The target was the mRNA interferase RelE from Chlamydiota: MTKKYKIEFNKKCLKDLKKIPPVFRNQIQEKVGQLAGNPRLEGFKKLQGSKKIPLYRVRCGDYRIVYVVNDDVLLILILEIGHRSTIYRNF

The starting design was an 83-residue minibinder: QEKEDKKLFEKLIKIMLNGDRKTIVKLLKDPKNSKVLKKMYEKSPKAAQKLFLVLKSFMKNGYHDLAHFVAERYMAGDDNYYQ

Co-folded model of the target and the binder:
């Protein structure tokens, strides 16, 4: 039996998903479900940083899912879901 | 120097886990704190685990912008977050 990761969403991601057209929203939700079984899906990119708590990005069409993986506790934090044209600046 | 960085890092972690939003924002905007957080995250597996707990805490408390800030500035380096 393969490892199963728990998925926790940043609450903003749930609100953002409602704004995404249904076809793409469904594809994103499927991709997130796949991450629970394999946090390193085809097409993932490891962003720079610690090897122990890696930050990853996967593509889903024109959308990106940014997430953090903790293999020690089998937990994935979904931090952001957004269109590739989105620029996120400081708060 | 390493002992000083570790002491500051542990203090910063406690503040981020226990403090209110205004205190955390002030902490994160201080360049001295930012430098220590990034250095410890990159060099120390134990520190990386503590920053993970901070991210989880921010998400639970609804501080989604602070979670994004920490991930972008201290974990992603210079990479475009959405590219």

In the starting model, binder helices 4 and 5 lay against the target's strands, covering its Leu55, Val68, Leu75 and Leu77 and the loop residue Ile53. Binder helices 2 and 5 flanked the target's C-terminal Phe91, and the binder's tail ran past the target's Leu47, Arg57 and Glu80. All structures here were modelled, and every binding outcome is a prediction drawn from those models, not a measurement. Each variant was built on the incumbent, the best design up to that point, and compared with it.

## Variant 1: A48L and D79F

A48L with D79F rendered the binder far less sticky toward the target in the prediction. Binder Ala48, in helix 4, had rested on target Ile53, and Asp79, in the tail, on target Leu47. Larger hydrophobic side chains could in principle suit such neighbours, but no reliable pose emerged. Crowding was one possible cause.

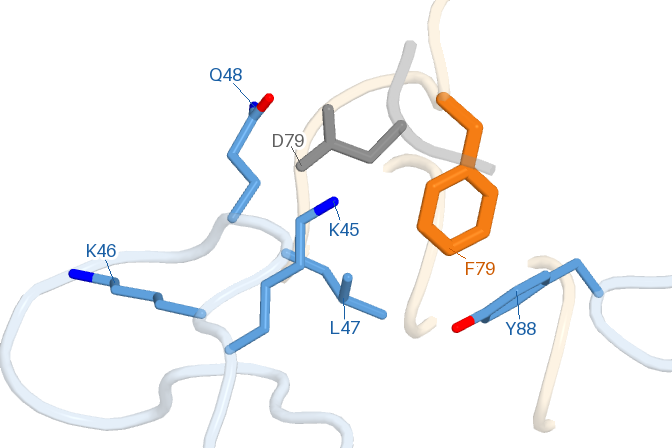
D79F near target Lys46, Leu47 and Gln48, with the old side chain in gray, the new one in orange and target residues in blue. In every panel, a dashed line is a polar contact in that particular model; the description keeps to bonds found in a majority of the models.

## Variant 2: G77A and D78L

The binder carrying G77A and D78L was predicted to underperform the incumbent by a wide margin. Both tail residues had only grazed target Gln48, and the variant could not be placed with confidence. Such slight contacts did not explain the loss, though the tail may have needed glycine's flexibility or aspartate's polarity.

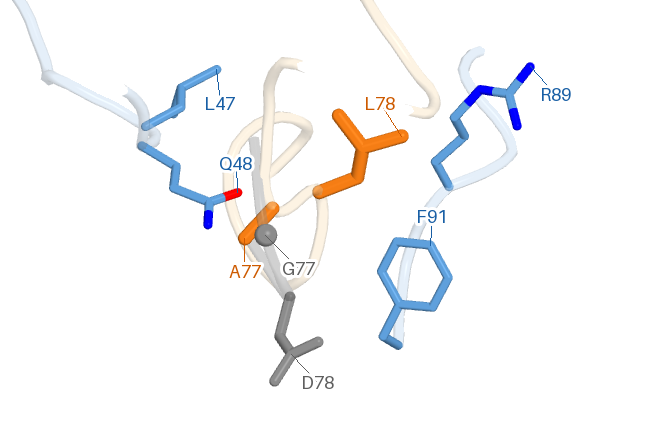
G77A and D78L with target Leu47, Gln48, Arg89 and Phe91.

## Variant 3: Q49Y and Y81A

Introducing Q49Y and Y81A gave much looser predicted binding. Binder Gln49, in helix 4, had lain against target Ile53 and hydrogen-bonded to target Asn70 and Asp72, while Tyr81 in the tail had covered target Val66 and Glu80. The variant had no dependable pose. Losing either the well-placed amide or the aromatic ring could have been responsible.

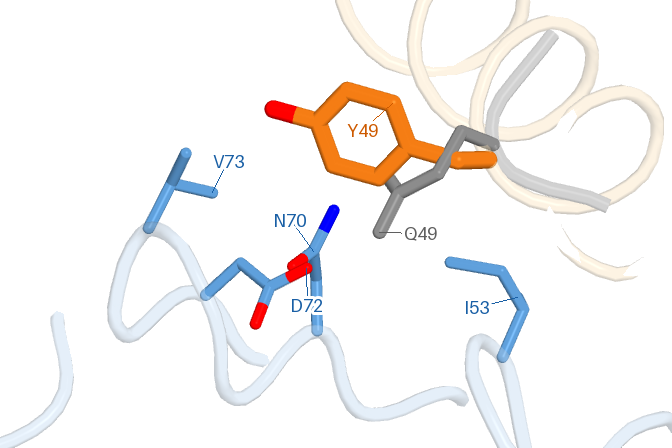
Q49Y with target Ile53, Asn70, Asp72 and Val73.

## Variant 4: L55W and M75Y

With L55W and M75Y applied, modelled binding was greatly reduced. Binder Leu55, in helix 4, had brushed target Val68 and Leu77, and Met75, in helix 5, had also touched that valine. No convincing complex formed, perhaps because two bulky rings were too much for the same patch.

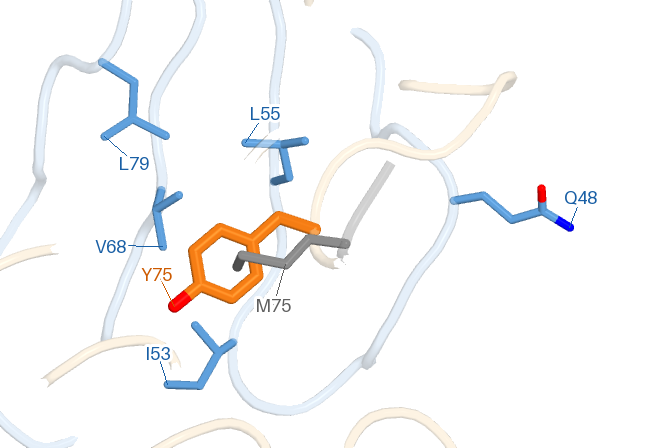
M75Y, laid onto the incumbent's pose, with target Ile53, Leu55 and Val68.

## Variant 5: F52T and A71V

The F52T/A71V variant was predicted to be by far the weaker binder. Binder Phe52, in helix 4, had spanned target Ile53, Val68, Asn70, Leu75 and Leu77, and Ala71, in helix 5, had met target Leu55. The variant's placement was uncertain. A small, polar threonine probably could not cover that largely hydrophobic surface, although the branched valine may have contributed.

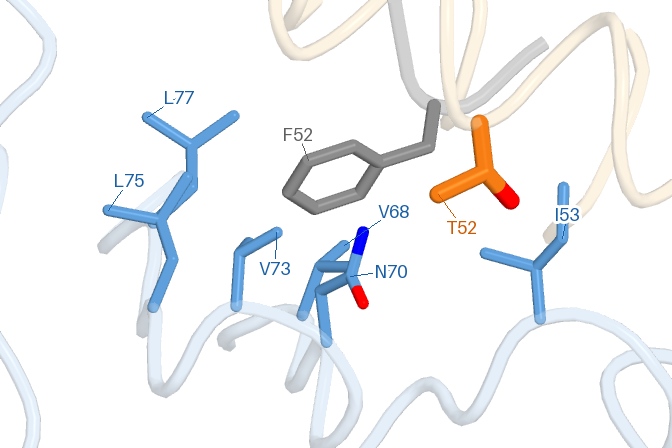
F52T with target Ile53, Val68, Asn70, Leu75 and Leu77.

## Variant 6: M59V and H68N

The M59V/H68N variant probably bound less strongly, according to the model. Binder Met59, in helix 4, had reached target Phe9, Asn10 and Leu77, whereas the shorter valine only skimmed Phe9, Asn10 and Leu79. In binder helix 5, His68 had leaned on target Tyr88, and its asparagine replacement hydrogen-bonded to target Asn10 and Glu80. The new bonds apparently did not make up for the lost packing.

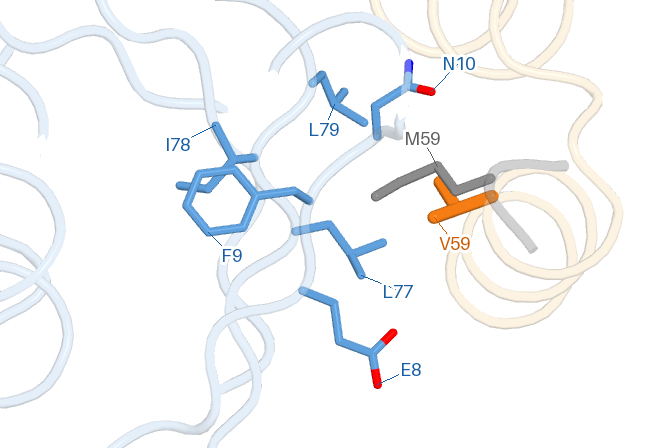
M59V with target Phe9, Asn10, Leu77 and Leu79.

## Variant 7: M75Q and D78Y

M75Q with D78Y left the modelled binder much less sticky. Binder Met75 had sat on target Val68, and Asp78 had lain just within reach of target Gln48. No trustworthy pose remained. A polar amide would be a poor partner for valine, but its effect could not be separated from that of the tyrosine in the tail.

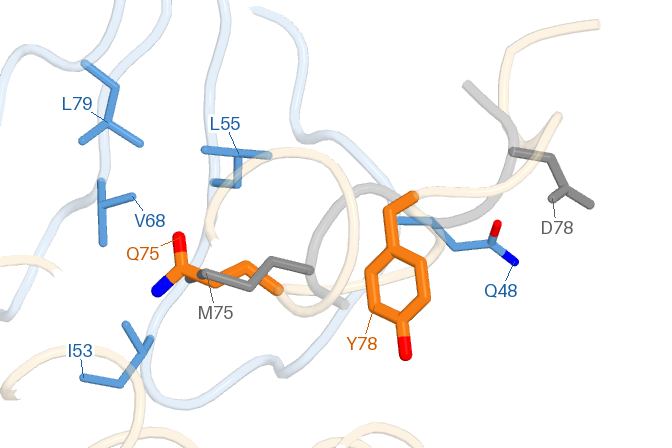
M75Q and D78Y, laid onto the incumbent's pose, with target Gln48, Leu55 and Val68.

## Variant 8: L55Y and Y81F

Carrying L55Y and Y81F, the binder fell far short of the incumbent in predicted binding. Binder Leu55 had lightly touched target Val68 and Leu77, and Tyr81 had rested on target Val66 and Glu80. The variant did not dock convincingly. As in variant 4, a large ring at binder position 55 may not have fitted, though the missing Tyr81 hydroxyl could also have mattered.

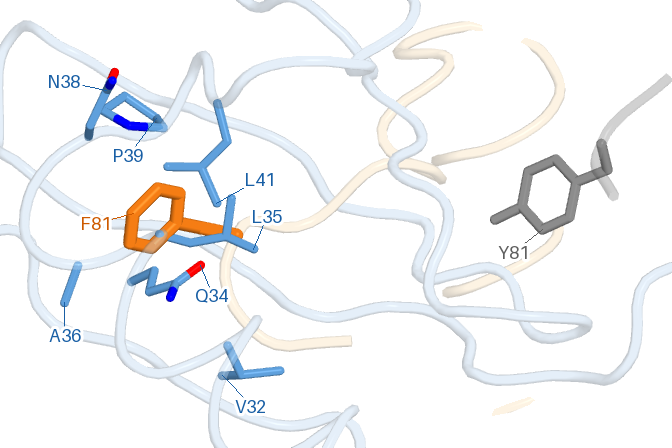
Y81F, laid onto the incumbent's pose, with target Leu35, Pro39 and Leu41.

## Variant 9: Y41E and L55D

Introducing Y41E and L55D loosened predicted binding. Binder Tyr41, in helix 3, had lain along target Gly49 and Ser50 and hydrogen-bonded to the backbone of target Ile53. Glutamate lacks both its ring and its hydroxyl donor, and aspartate at binder position 55 would put a charge beside target Val68 and Leu77. Either could explain why no clear pose was found.

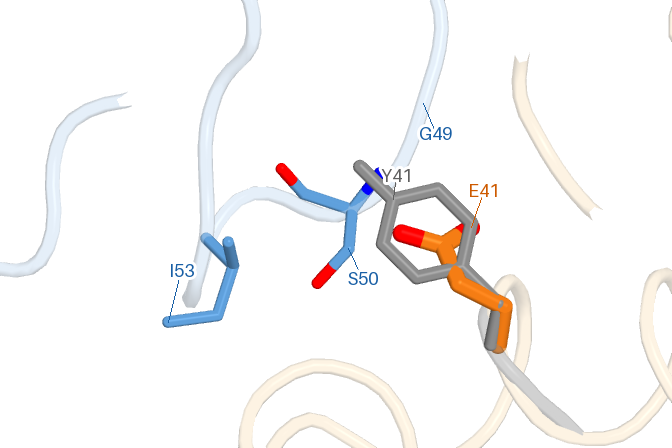
Y41E, laid onto the incumbent's pose, with target Gly49, Ser50 and Ile53.

## Variant 10: H64D and H68T

With H64D and H68T applied, predicted binding was greatly enhanced. Binder His64, in helix 5, had simply rested on target Asn10 and Lys12. Asp64 lay against target Asn10 and Lys11, hydrogen-bonding to Asn10 through its own backbone and also to the backbone of Lys11. At binder position 68, threonine traded the histidine's contact with target Tyr88 for a hydrogen bond to Asn10.

Small polar residues seemed to suit this lysine-rich edge, though neither substitution was tested alone. The gain came even as binder Lys56 lost its salt bridge with target Glu8. Both substitutions were carried forward in the new incumbent.

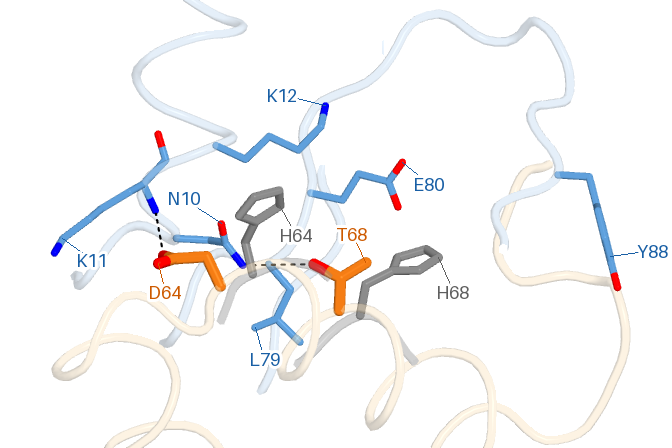
H64D and H68T with target Asn10, Lys11, Lys12 and Tyr88.

## Variant 11: V25W and A48W

The V25W/A48W variant was much the weaker binder in the prediction. Binder Val25, in helix 2, had touched target Phe91, and Ala48 target Ile53, but neither tryptophan kept a lasting target contact. Binder Tyr41 also lost its hydrogen bond to the backbone of target Ile53. Together with variant 1, this suggested little room at binder position 48.

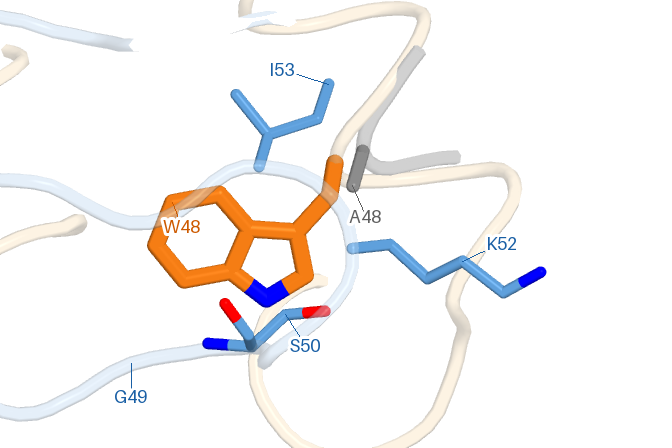
A48W with target Gly49, Ser50, Lys52 and Ile53.

## Variant 12: Q49N and D64H

The Q49N/D64H variant was expected to bind far less strongly. Binder Gln49 had touched target Lys52 and hydrogen-bonded to target Asn70 and Asp72. Asparagine, one methylene shorter, made neither bond and only grazed target Ile53 and Asn70. The restored binder His64 kept the aspartate's contacts with target Asn10 and Lys11. The contacts therefore pointed to position 49, although losing the negative charge near the target's lysines may also have hurt.

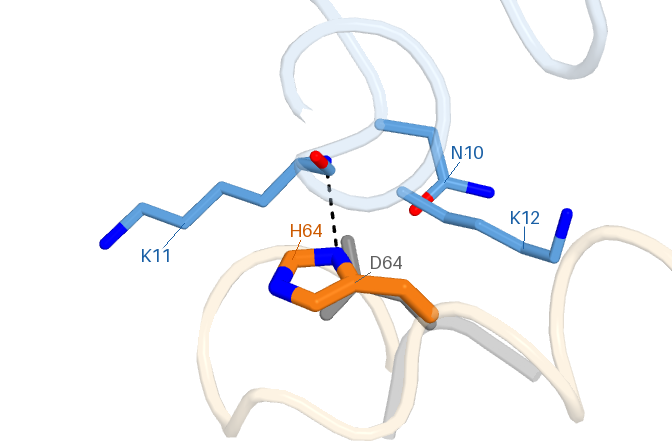
D64H with target Asn10, Lys11 and Lys12.

## Variant 13: Q49A and Y81E

Q49A with Y81E made the binder far less sticky in the model. Binder Ala49 could not hydrogen-bond to target Asn70 or Asp72 and scarcely reached target Ile53. Binder Tyr81 had covered target Leu55 and Val66 and hydrogen-bonded to target Glu80, while the glutamate only brushed target Lys45, Gln48 and Arg57. Both sites lost their hold, so the loss may have been shared.

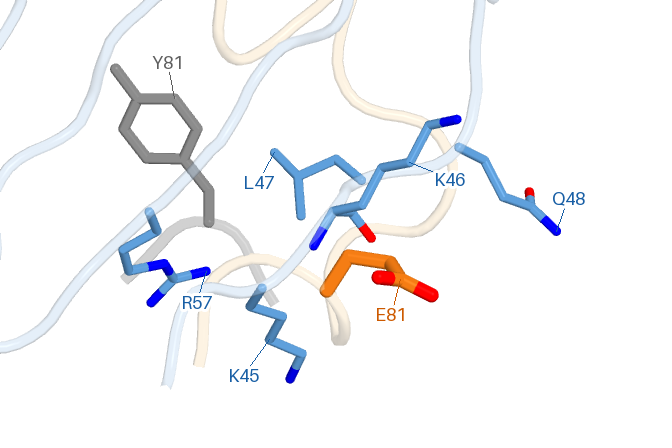
Y81E, with the incumbent laid onto the new pose, near target Lys45, Gln48 and Arg57.

## Variant 14: A76F and G77K

The binder carrying A76F and G77K was computed to underperform the incumbent badly. At the start of the tail, Ala76 had skimmed target Gln48 and Leu55, and Gly77 only Gln48. Phe76 settled on target Leu47 and Leu55, and Lys77 lay against target Gln48 with a backbone hydrogen bond. However, binder Met75 left target Val68, binder Tyr81 left target Leu55, and binder Glu72 came close to the like-charged target Glu80. The local gains seemed to come at the neighbours' expense.

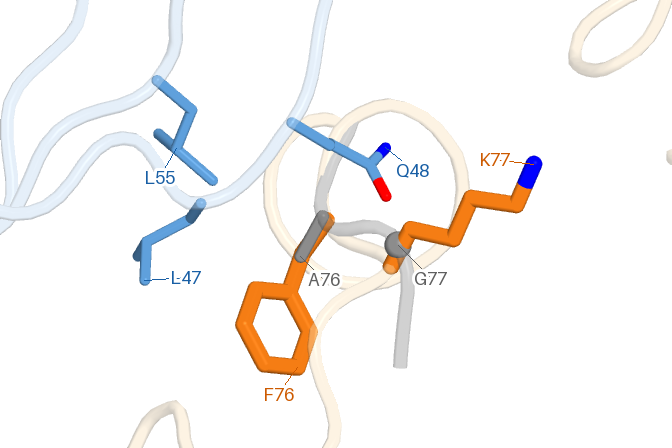
A76F and G77K with target Leu47, Gln48 and Leu55.

## Variant 15: F69Y and M75F

Introducing F69Y and M75F gave tighter predicted binding. In binder helix 5, Tyr69 kept the phenylalanine's contact with target Phe91. Where Met75 had touched target Val68, Phe75 lay on target Ile53 and formed a backbone-to-backbone hydrogen bond with target Leu55. The pose shifted, bringing binder Leu55 onto target Val68, binder Tyr41 onto target Lys51, and binder Glu42 into a salt bridge with that lysine.

The ring at position 75 may have seated the binder better, but it was not tested apart from F69Y. Tyrosine there had fared poorly in variant 4, alongside L55W and in an earlier design. The new incumbent kept both substitutions.

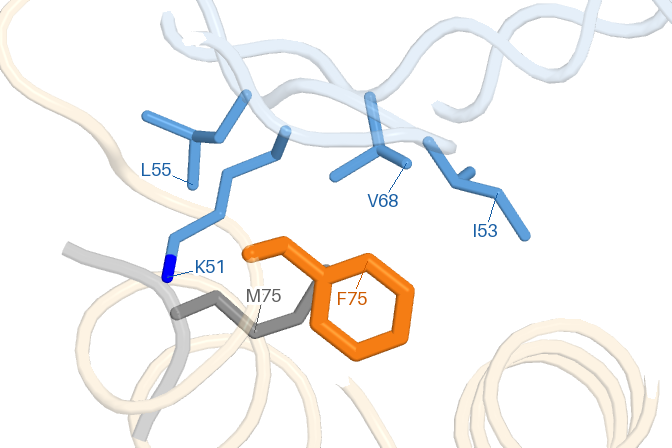
M75F with target Lys51, Ile53, Leu55 and Val68.

## Variant 16: E42Q and K56R

With E42Q and K56R applied, computed binding was sharply reduced. Neutralizing binder Glu42, in helix 3, removed the salt bridge to target Lys51. In helix 4, Arg56 kept the lysine's packing on target Leu75 and Leu77 and paired with target Glu8, but it also approached the positive target Lys6. The binder shifted, with its Val25 and Lys29 leaving target Phe91. Either change in charge pairing could have contributed.

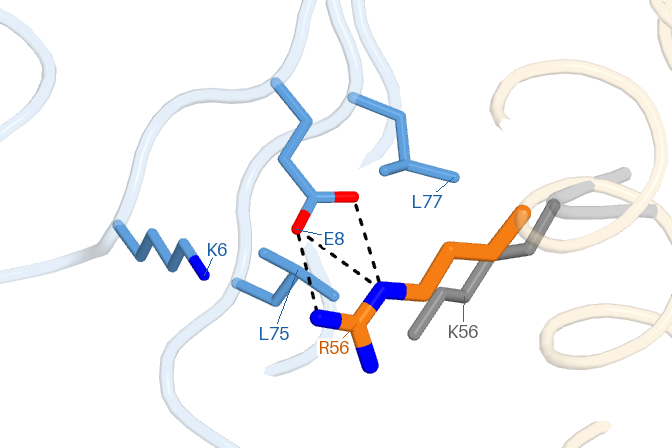
K56R with target Lys6, Glu8, Leu75 and Leu77.

## Variant 17: K56R and R73K

The K56R/R73K variant was modelled as a far weaker binder. Binder position 73, in helix 5, had no lasting target contact with either side chain. Arg56 again lay on target Leu75 and Leu77, close to both Glu8 and Lys6. The pose moved, breaking the bridge from binder Glu42 to target Lys51 and the backbone bond from binder Phe75 to target Leu55. This made Arg56 the likelier cause.

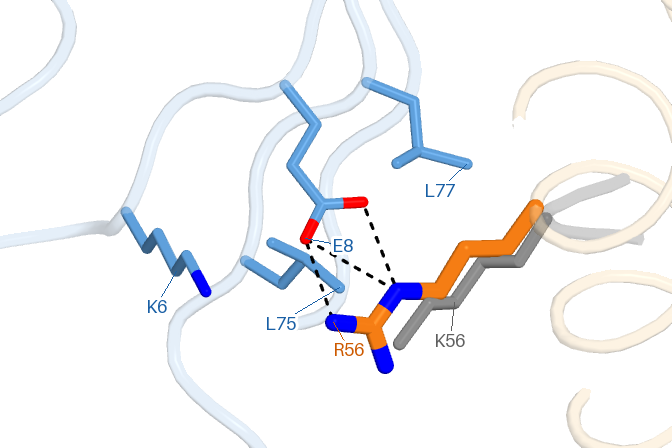
K56R beside target Lys6, Glu8, Leu75 and Leu77.

## Variant 18: K56R and F58L

The K56R/F58L variant was predicted to bind much less strongly. Binder position 58, in helix 4, had no steady contact with the target before or after, though it could have affected the fold. Arg56 repeated its contacts, and as the pose shifted, binder Val25 and Lys29 lost target Phe91 and binder Tyr41 lost target Lys51. Given the same result with different partner substitutions, the bridge to target Glu8 probably did not offset repulsion from Lys6 or the altered seating.

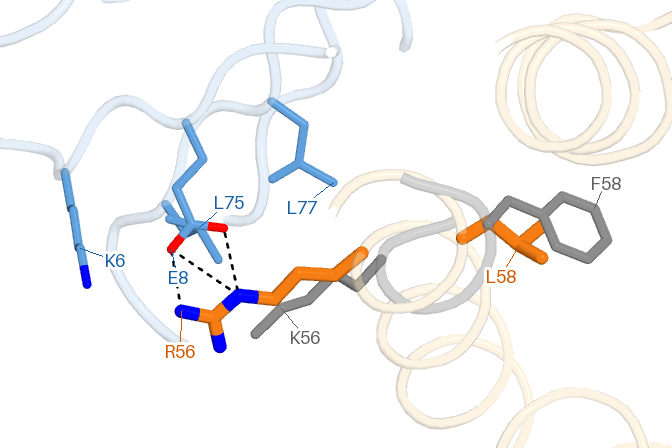
K56R and F58L with target Lys6, Glu8, Leu75 and Leu77.

## Variant 19: R21I and A71W

R21I with A71W rendered the binder much less sticky by prediction. Binder position 21, in helix 2, stayed clear of the target. Binder Ala71 had lightly touched target Leu55, Val68 and Leu79, and tryptophan packed more fully on Leu55 and Leu79. Yet the pose shifted, again parting binder Val25 and Lys29 from target Phe91 and binder Tyr41 from target Lys51. The large ring may have acted as a wedge.

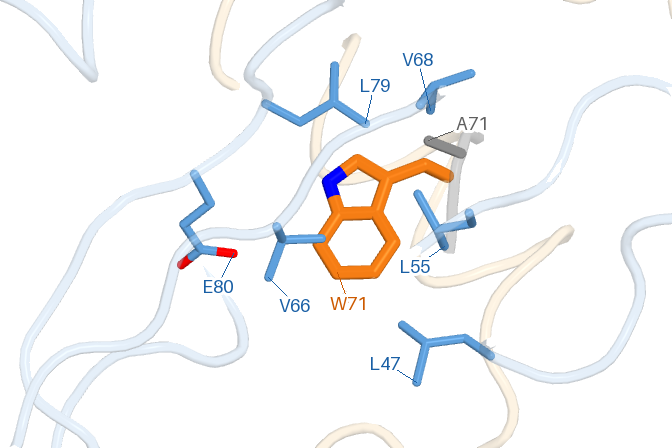
A71W with target Leu55, Val68 and Leu79.

## The best design

Variant 15 was the best overall, carrying H64D, H68T, F69Y and M75F. It had a confidently modelled interface and was predicted to bind far better than the starting design.

Its sequence was: QEKEDKKLFEKLIKIMLNGDRKTIVKLLKDPKNSKVLKKMYEKSPKAAQKLFLVLKSFMKNGYDDLATYVAERYFAGDDNYYQ

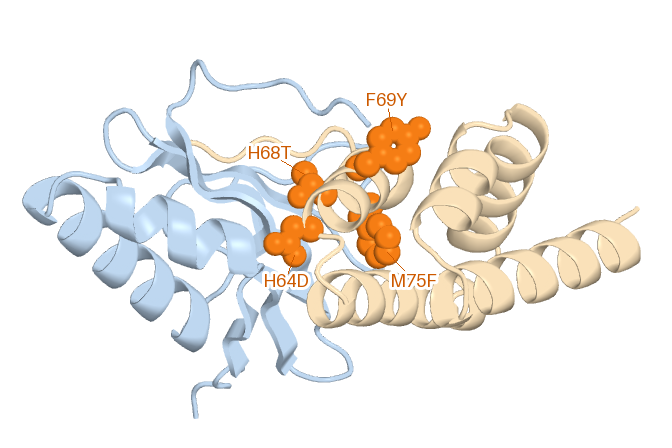
The whole final complex, with the target in pale blue, the binder in pale orange and the side chains that differ from the start as orange spheres.

## What the target wanted

Since substitutions came in pairs, preferences at single positions remained inferences. The predictions favored a hydrophobic centre, with binder Phe52, Leu55, Met59 and Phe75 together covering target Phe9, Ile53, Val68, Leu75 and Leu77. Binder positions 48 and 71 did best as alanine, and position 56 as lysine lying across the target's Leu75 and Leu77.

Around that centre, they favored polar side chains of the right reach: binder Gln49 for target Asn70 and Asp72, Tyr41 for the backbone of target Ile53, Glu42 for target Lys51, and Asp64, introduced with Thr68, for the edge from target Asn10 to Lys12. Binder Val25, Lys29, Leu66 and Tyr69 held target Phe91. The tail did best with Gly77 and Tyr81 retained, the tyrosine finally lying on target Leu41, Phe44, Arg57 and Val58.

The predictions argued against enlarging binder positions 48, 55 and 71, shrinking 52 or 59, replacing Gln49, loading the tail with bulky residues, and placing arginine at 56 near target Lys6. A new local contact seldom helped when it came with the loss of established contacts elsewhere.